Mutational analysis of a minibinder against molybdenum cofactor cytidylyltransferase

The target was molybdenum cofactor cytidylyltransferase from Pseudomonas.

Target sequence: MLAAGFSRRFGSDKRRARLAGGQTLLAASLALPFSELPEVWVVLRPEDDPRELSVPRGVRVLHSAHAAHGMGHSLADGVRSLAPHSEAEVLAIFLGDMPWIGADSLRCLLAQAAPDAIVVPTFAGQPGHPVLFGRSFWPELQLLRGDNGAREVIRANPQAVRRVAVSDPAILRDVDTPQCIE

Starting binder sequence: HFHHLSAEEREALLEPLKKLIVALFKELNAVRDSDDGDSAGGRAERRALNRAIDRVIELYKAVQQ

Co-folded model of the target and the binder:
Amino acid sequence: MLAAGFSRRFGSDKRRARLAGGQTLLAASLALPFSELPEVWVVLRPEDDPRELSVPRGVRVLHSAHAAHGMGHSLADGVRSLAPHSEAEVLAIFLGDMPWIGADSLRCLLAQAAPDAIVVPTFAGQPGHPVLFGRSFWPELQLLRGDNGAREVIRANPQAVRRVAVSDPAILRDVDTPQCIE
Amino acid sequence: HFHHLSAEEREALLEPLKKLIVALFKELNAVRDSDDGDSAGGRAERRALNRAIDRVIELYKAVQQ
């Protein structure tokens, strides 16, 4: 889960904003991966306290020293830190502001996962999140820089991309304004 | 409201709803990426687009059942 980004457009720390059910946005976005996956890592800013962000116990915390340099650096720091400590063959990249993704969508993606594949969900042809990266691509993820996310690795490896059509528009949907969660 | 539809009738309703959802997301992203996306006008437009997206997704889910 990438959660080290800054919420300048939101007007406050988006990760702490509460949904109608009382969960923080970050905790709500972690709920699906925490319930469905054997291990979950969250990338935070160096100064972040995971307890103040309502990160569930059992989620492994990584602090990105380069969080201010953009999402590509945060993802690269995260993969570099987790790779020596994980035997997983596939990495799912979630964003910390997408709380509505359905379990059925994730399970469809996992069914197509392989160590040498990149799995991209689509809704009506539009790519969304999470994107699943087989372990063969983790070295390339570790080289990401600036504000560029994982899309560069996807574009560099078109032969490895498996597009999975899902019926869930939530794969496109993040929280953009405080009204999105009211 | 949609419990009497055939599978073919459902698909005929779902297809334009899917296209509308994608079009609304593309418009929202265009506003976010514009120079005035964070202005008072830009914020109002993003709020309206997010509300429209909510309503269309709600209808889409109701038709899916």
């Amino acid at each position: 889960m990438l959660a080290a980004g800054f919420s300048r457009r939101f007007g406050s720390d988006k990760r702490r904003a509460r949904l109608a059910g009382g969960q923080t946005l970050l905790a709500a976005s972690l709920a699906l991966p925490f319930s469905e996956l054997p291990e979950v890592w969250v990338v935070l800013r160096p100064e972040d306290d995971p307890r103040e962000l309502s990160v569930p116990r059992g989620v492994r915390v990584l602090h990105s020293a380069h969080a201010a340099h953009g999402m590509g650096h945060s993802l690269a720091d995260g993969v570099r830190s987790l790779a020596p400590h994980s035997e997983a063959e596939v990495l799912a990249i979630f964003l910390g502001d997408m709380p509505w993704i359905g379990a059925d969508s994730l399970r469809c993606l996992l069914a197509q996962a392989a160590p040498d594949a990149i799995v991209v969900p689509t809704f009506a042809g539009q790519p969304g999140h999470p994107v699943l990266f087989g372990r063969s691509f983790w070295p390339e993820l570790q080289l990401l820089r600036g504000d560029n996310g994982a899309r560069e690795v996807i574009r560099a490896n078109p032969q490895a991309v498996r597009r999975v059509a899902v019926s869930d528009p939530a794969i496109l949907r993040d929280v953009d304004t405080p009204q999105c969660i009211e | 409201h949609f419990h009497h539809l055939s599978a073919e009738e459902r698909e005929a309703l779902l297809e334009p709803l899917k296209k509308l959802i994608v079009a609304l997301f593309k418009e929202l992203n265009a506003v976010r990426d514009s120079d005035d996306g964070d202005s008072a006008g830009g914020r109002a437009e993003r709020r309206a687009l997010n509300r429209a997206i909510d309503r269309v997704i709600e209808l889409y889910k109701a038709v899916q059942q």

No binding was measured, and all structures and outcomes described here are computational predictions.

With Ile57→Leu, Lys61→Tyr and Gln64→Leu, all in helix 2 of the starting binder, predicted binding went up. Leu57 lay against target Pro169 and Arg173, as isoleucine had. Lys61 had lacked a stable partner, whereas Tyr61 hydrogen-bonded to target Asp168 and rested against both that residue and Pro169. Leu64 gave up a hydrogen bond to the backbone of target Ser167, and binder Arg46 lost contact with target Thr177. Tyrosine, with a ring to cover proline and a hydroxyl to pair with aspartate, was a plausible source of the gain, although it was not tested alone. This variant became the template, the best design so far and the basis for further mutations.

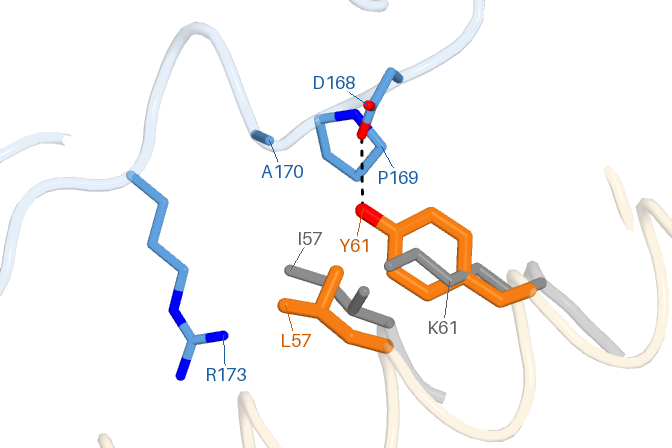
Ile57→Leu and Lys61→Tyr near target Asp168, Pro169 and Arg173, with old side chains in gray, new ones in orange and target residues in blue. These views use one predicted model apiece and draw its polar contacts as dashes; the text counts only contacts that most of the models share.

The pair Asp33→Glu in helix 1 and Ile53→Asn in helix 2 hurt predicted binding. Asp33 had only grazed target Arg9, and Ile53 target Arg173, and neither replacement kept a stable contact. Binder Phe25 also exchanged its contact with target Arg173 for one with Gln126. The mutated residues may therefore have helped to position their neighbors. The template was unchanged.

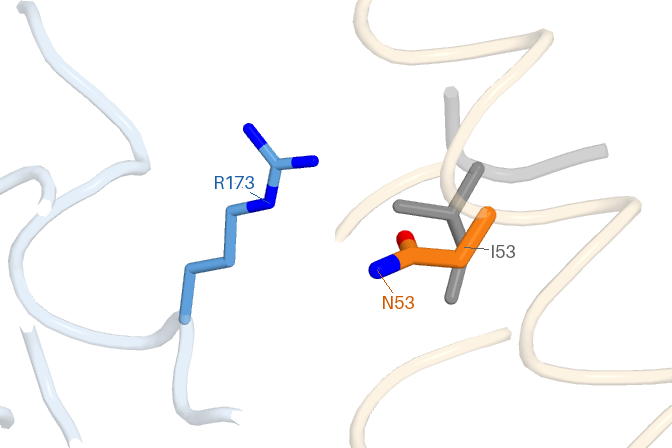
Ile53→Asn beside target Arg173.

The model indicated that Arg32→Ala with Tyr60→Thr greatly weakened the interface. No reliable binding mode emerged, so the new side chains could not be assigned contacts. In the template, Arg32 in helix 1 formed salt bridges with target Asp174 and Asp176 and a backbone hydrogen bond with Arg9. Tyr60 in helix 2 lay against target Phe123 and Pro169 and hydrogen-bonded to the Ser167 backbone. Removing a complementary charge and an aromatic ring together probably loosened both ends of the site, and the variant was discarded.

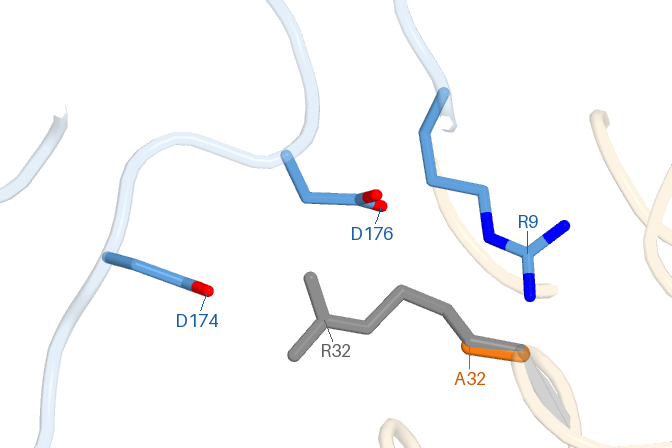
Arg32→Ala, overlaid on the template pose, with target Arg9, Asp174 and Asp176.

For Arg47→Leu with Leu64→Arg, both in helix 2, predicted affinity improved over the template. Arg47 had made only marginal contact with target Thr177, while Leu47 settled against Gln179. Where Leu64 had merely brushed target Ser167, Arg64 lay along it and hydrogen-bonded to both its backbone and its side chain. A long hydrogen-bond donor appeared well suited to this polar loop, though the mutations were not separated. Binder Lys26 also gained contact with target Gln126. This variant became the template.

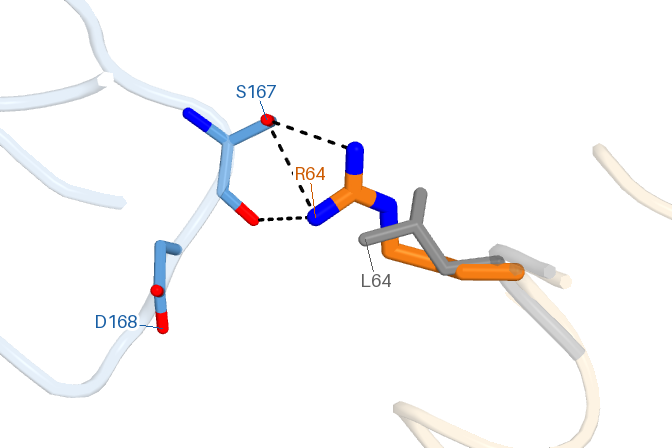
Leu64→Arg beside target Ser167 and Asp168.

Predicted engagement of the target by the Asp33→Tyr, Arg46→Tyr, Leu47→Tyr and Arg64→Gln variant waned sharply. Tyr46 in helix 2 touched target Asp176 and Thr177 but could not reproduce the arginine's salt bridge to Asp176. Gln64 kept only the backbone hydrogen bond to target Ser167, while Tyr33 and Tyr47 behaved much like their predecessors. Binder Asn50 also lost its hold on target Asp176 and Cys180. The added aromatic bulk apparently did not compensate for the missing polar interactions, and the template was kept.

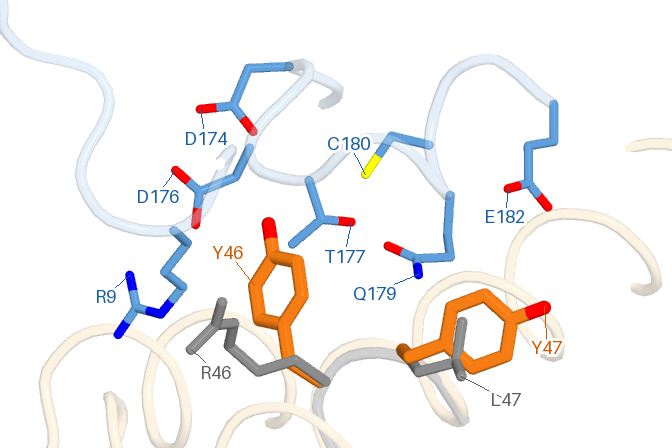
Arg46→Tyr and Leu47→Tyr near target Asp176, Thr177, Gln179 and Cys180.

With Phe25→Met, Arg46→Phe and Asp54→Gln, predicted binding went down steeply, and the binder could not be placed with confidence. Phe25 in helix 1 had rested against target Leu172 and Arg173. In helix 2, Arg46 and Asp54 had formed salt bridges with target Asp176 and Arg173, respectively. The variant thus lost charge pairing along with a central ring, and no single mutation could be blamed. It was not retained.

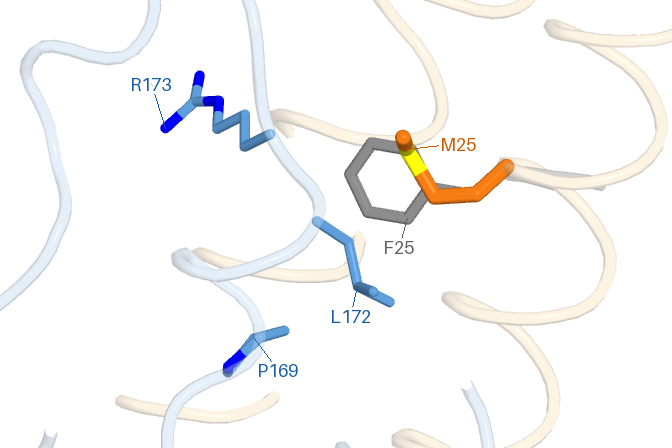
Phe25→Met, overlaid on the template pose, with target Pro169, Leu172 and Arg173.

Combining Phe25→Ser, Leu57→Glu and Tyr60→Trp severely hurt predicted binding and left no dependable model of the complex. The original residues had together covered target Phe123, Pro169, Leu172 and Arg173. Serine offered little nonpolar surface, glutamate would have brought a charge next to the proline, and tryptophan may have been too large for the tyrosine's place. The template stood.

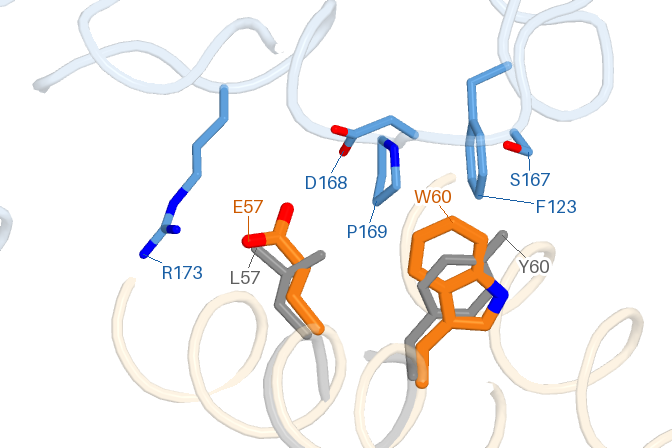
Leu57→Glu and Tyr60→Trp, overlaid on the template pose, with target Phe123, Ser167, Pro169 and Arg173.

According to the model, Phe25→Met, Leu28→Asn, Leu57→Asn and Tyr60→Leu together weakened the interface substantially. The binder's position was again uncertain. Leu28 in helix 1 had only skimmed target Asp176, but the other residues had formed the nonpolar center of the interface. Exchanging rings for aliphatic chains and leucines for polar amides probably eroded that surface and may also have disturbed the packing of the helices. None of these mutations was carried forward.

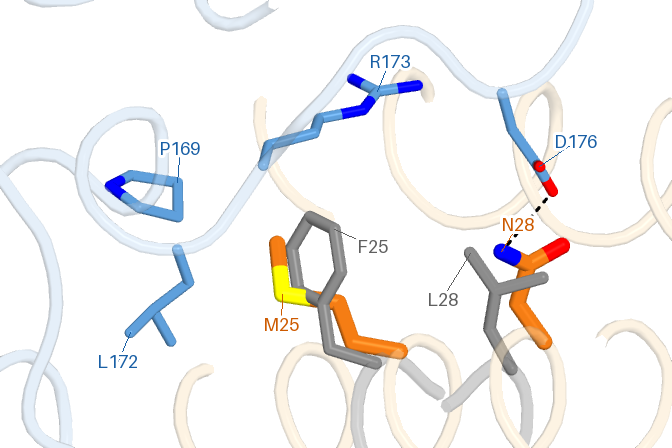
Phe25→Met and Leu28→Asn with target Pro169, Leu172, Arg173 and Asp176.

For Arg32→Gln with Tyr61→Asn, predicted affinity was greatly diminished relative to the template. Gln32 kept the backbone hydrogen bond to target Arg9 and hydrogen-bonded to Asp176, but the salt bridges to Asp174 and Asp176 were gone. Asn61 made none of the tyrosine's contacts with target Asp168 and Pro169. Binder Ile21 also lost target Pro169, and Arg64 lost its bond to the Ser167 backbone. Neutral amides appeared to be poor substitutes for the charge and the ring, and the variant was rejected.

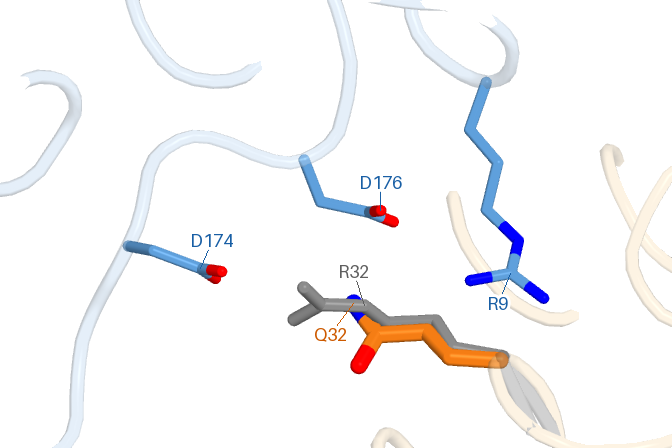
Arg32→Gln with target Arg9, Asp174 and Asp176.

Modelled engagement by the Asp33→Arg, Leu47→Phe and Tyr60→Gln variant fell markedly, and no credible bound arrangement was found. Asp33 and Leu47 had been peripheral, near target Arg9 and Gln179. Arg33 would have put a positive charge near that target arginine, while Gln60 lacked the ring that had met target Phe123 and Pro169. Either could have contributed. The template was retained.

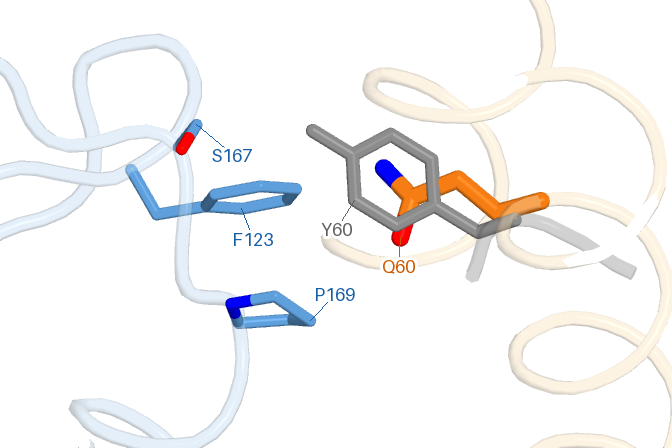
Tyr60→Gln with target Phe123, Ser167 and Pro169.

With Phe25→Met, Arg46→Gly, Leu47→Glu and Arg64→Ala, predicted binding dropped considerably. Met25 preserved the contacts with target Leu172 and Arg173, and Glu47 reached Thr177 as well as Gln179. Gly46 and Ala64, however, no longer engaged the target, which removed the salt bridge to Asp176 and the hydrogen bonds to Ser167. Loss of the arginines was the most visible explanation, although a poorer fit of methionine could not be excluded. The variant was set aside.

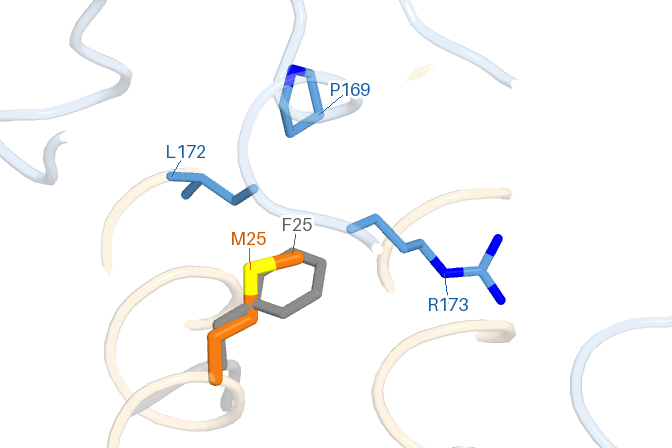
Phe25→Met with target Pro169, Leu172 and Arg173.

The combination of Phe25→Tyr, Asp38→Leu and Leu57→Ala badly hurt predicted binding. Tyr25 kept the phenylalanine's contacts. Asp38, in the loop between the binder's helices, had formed a salt bridge with target Arg9, whereas Leu38 made no lasting contact, and binder Arg32 lost its backbone bond to the same arginine. Ala57 was evidently too short to reach target Pro169 and Arg173. These losses probably mattered more than the added hydroxyl, and the template was unchanged.

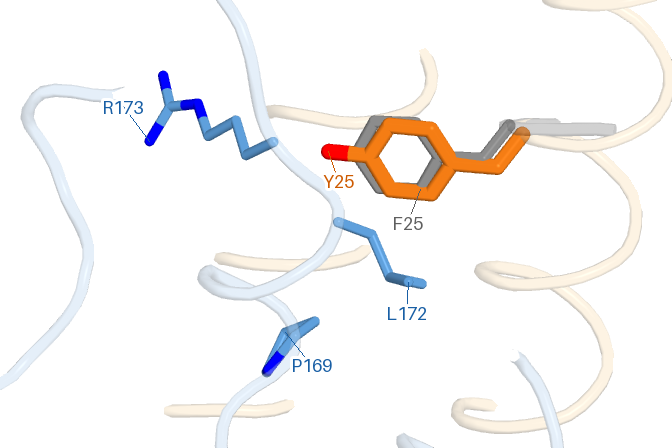
Phe25→Tyr with target Pro169, Leu172 and Arg173.

The model indicated that Phe25→Gln, Leu47→Arg and Tyr61→Lys strongly weakened the interface. Arg47 still met target Gln179, but Gln25 made only glancing contact with Leu172 and Arg173, and Lys61 lost Asp168 and Pro169. New contacts from binder Asn50 and Ile53 to target Arg173 did not offset this. Flexible polar chains seemed unable to cover the surface that the rings had covered, so the variant was dropped.

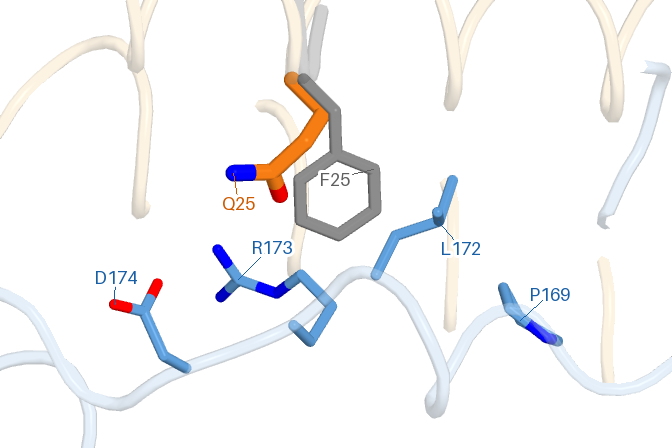
Phe25→Gln with target Pro169, Leu172, Arg173 and Asp174.

For Phe25→Val, Asp33→Gln, Asp54→Trp and Arg64→Leu, predicted affinity fell far below that of the template. No trustworthy complex was obtained. Valine shortened the side chain facing target Leu172, tryptophan replaced the salt bridge to target Arg173 with considerable bulk, and leucine could not supply the arginine's hydrogen bonds to target Ser167. Asp33 had contributed little direct contact. The individual effects were unresolved, and the template was kept.

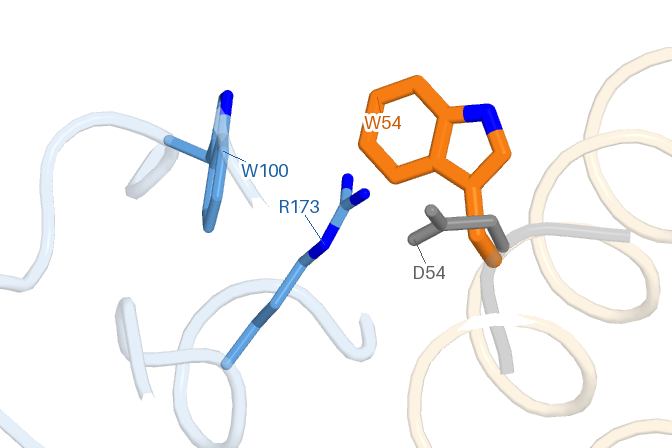
Asp54→Trp, overlaid on the template pose, with target Trp100 and Arg173.

Predicted engagement by the Arg32→Tyr and Leu57→Gln variant declined steeply. Tyr32 hydrogen-bonded to target Asp176 but formed no salt bridges, and Gln57 kept target Pro169 while losing Arg173. Binder Asp38 disengaged from target Arg9, and Lys26 from target Gln126, although Asn50 and Ile53 gained contacts with target Arg173. As with glutamine at position 32, a neutral hydrogen bond seemed an inadequate replacement for charge pairing. The variant was not adopted.

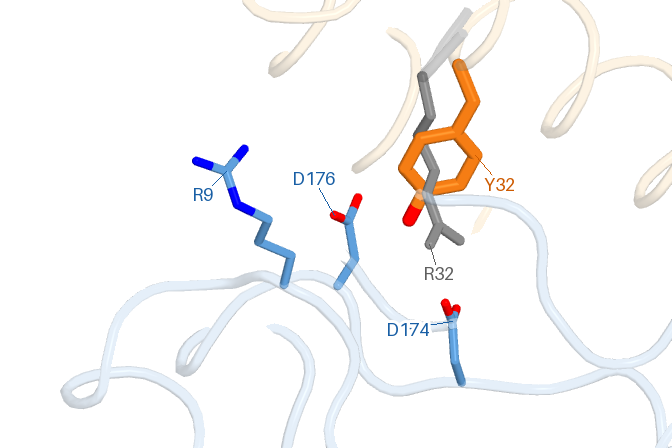
Arg32→Tyr with target Arg9, Asp174 and Asp176.

With Arg43→Leu, Leu47→Ala, Asp54→Gly and Leu57→Met, all in helix 2, predicted binding went up. Met57 maintained the contacts with target Pro169 and Arg173. Leu43 brushed target Arg9, where Arg43 had lacked a stable partner, and Ala47 only grazed Thr177 and Gln179. Gly54 gave up the salt bridge to target Arg173, and binder Arg32 lost its backbone bond to target Arg9. The contacts did not explain the gain. Methionine may have fitted more closely, or removing Arg43 may have eased repulsion from target Arg9. This variant became the template.

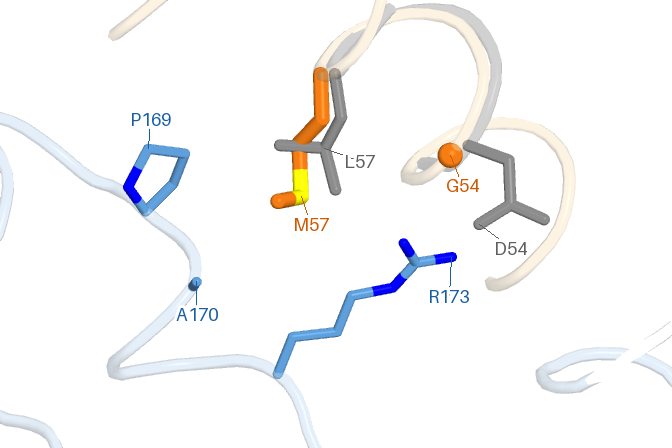
Leu57→Met and Asp54→Gly with target Pro169, Ala170 and Arg173.

Introducing Met57→Leu with Arg64→Gln hurt predicted binding. Leu57 touched the same target residues as methionine, but Gln64 lost the hydrogen bonds to target Ser167 and remained only loosely in contact. This was consistent with a preference for arginine at position 64, although a contribution from methionine was not ruled out. The template was retained.

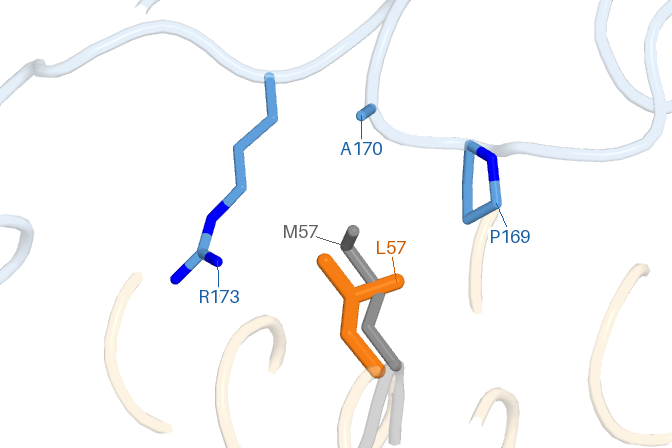
Met57→Leu with target Pro169, Ala170 and Arg173.

The best design overall carried Arg43→Leu, Arg47→Ala, Asp54→Gly, Ile57→Met, Lys61→Tyr and Gln64→Arg relative to the start. Its predicted binding was far better than that of the starting binder, and its interface was modelled with confidence.

Final binder sequence: HFHHLSAEEREALLEPLKKLIVALFKELNAVRDSDDGDSAGGLAERAALNRAIGRVMELYYAVRQ

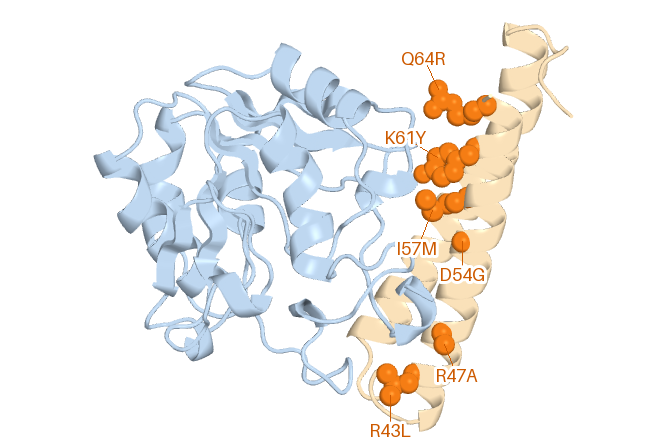
The final complex, with the target in pale blue, the binder in pale orange and side chains that differ from the start as orange spheres.

The predictions favored a nonpolar center flanked by complementary polar groups, although every variant combined mutations and the preferences at single positions were inferred. At the center, binder Phe25, Tyr60 and methionine or leucine at position 57 covered target Phe123, Pro169, Leu172 and Arg173, supported by the unmutated Lys18, Ile21 and Val22. At one end, binder Tyr61 paired with target Asp168, and Arg64 donated hydrogen bonds to target Ser167. At the other, target Asp174 and Asp176 called for positive charge from binder Arg32 and Arg46, with Asn50 adding a hydrogen bond, while target Arg9 was matched by binder Asp38. Position 47 accepted different side chains, and the salt bridge from position 54 was dispensable in the final combination. The predictions argued against small or polar residues at binder positions 25 and 57, against replacing Tyr60 or Tyr61, and against removing the charges at positions 32, 38 and 46.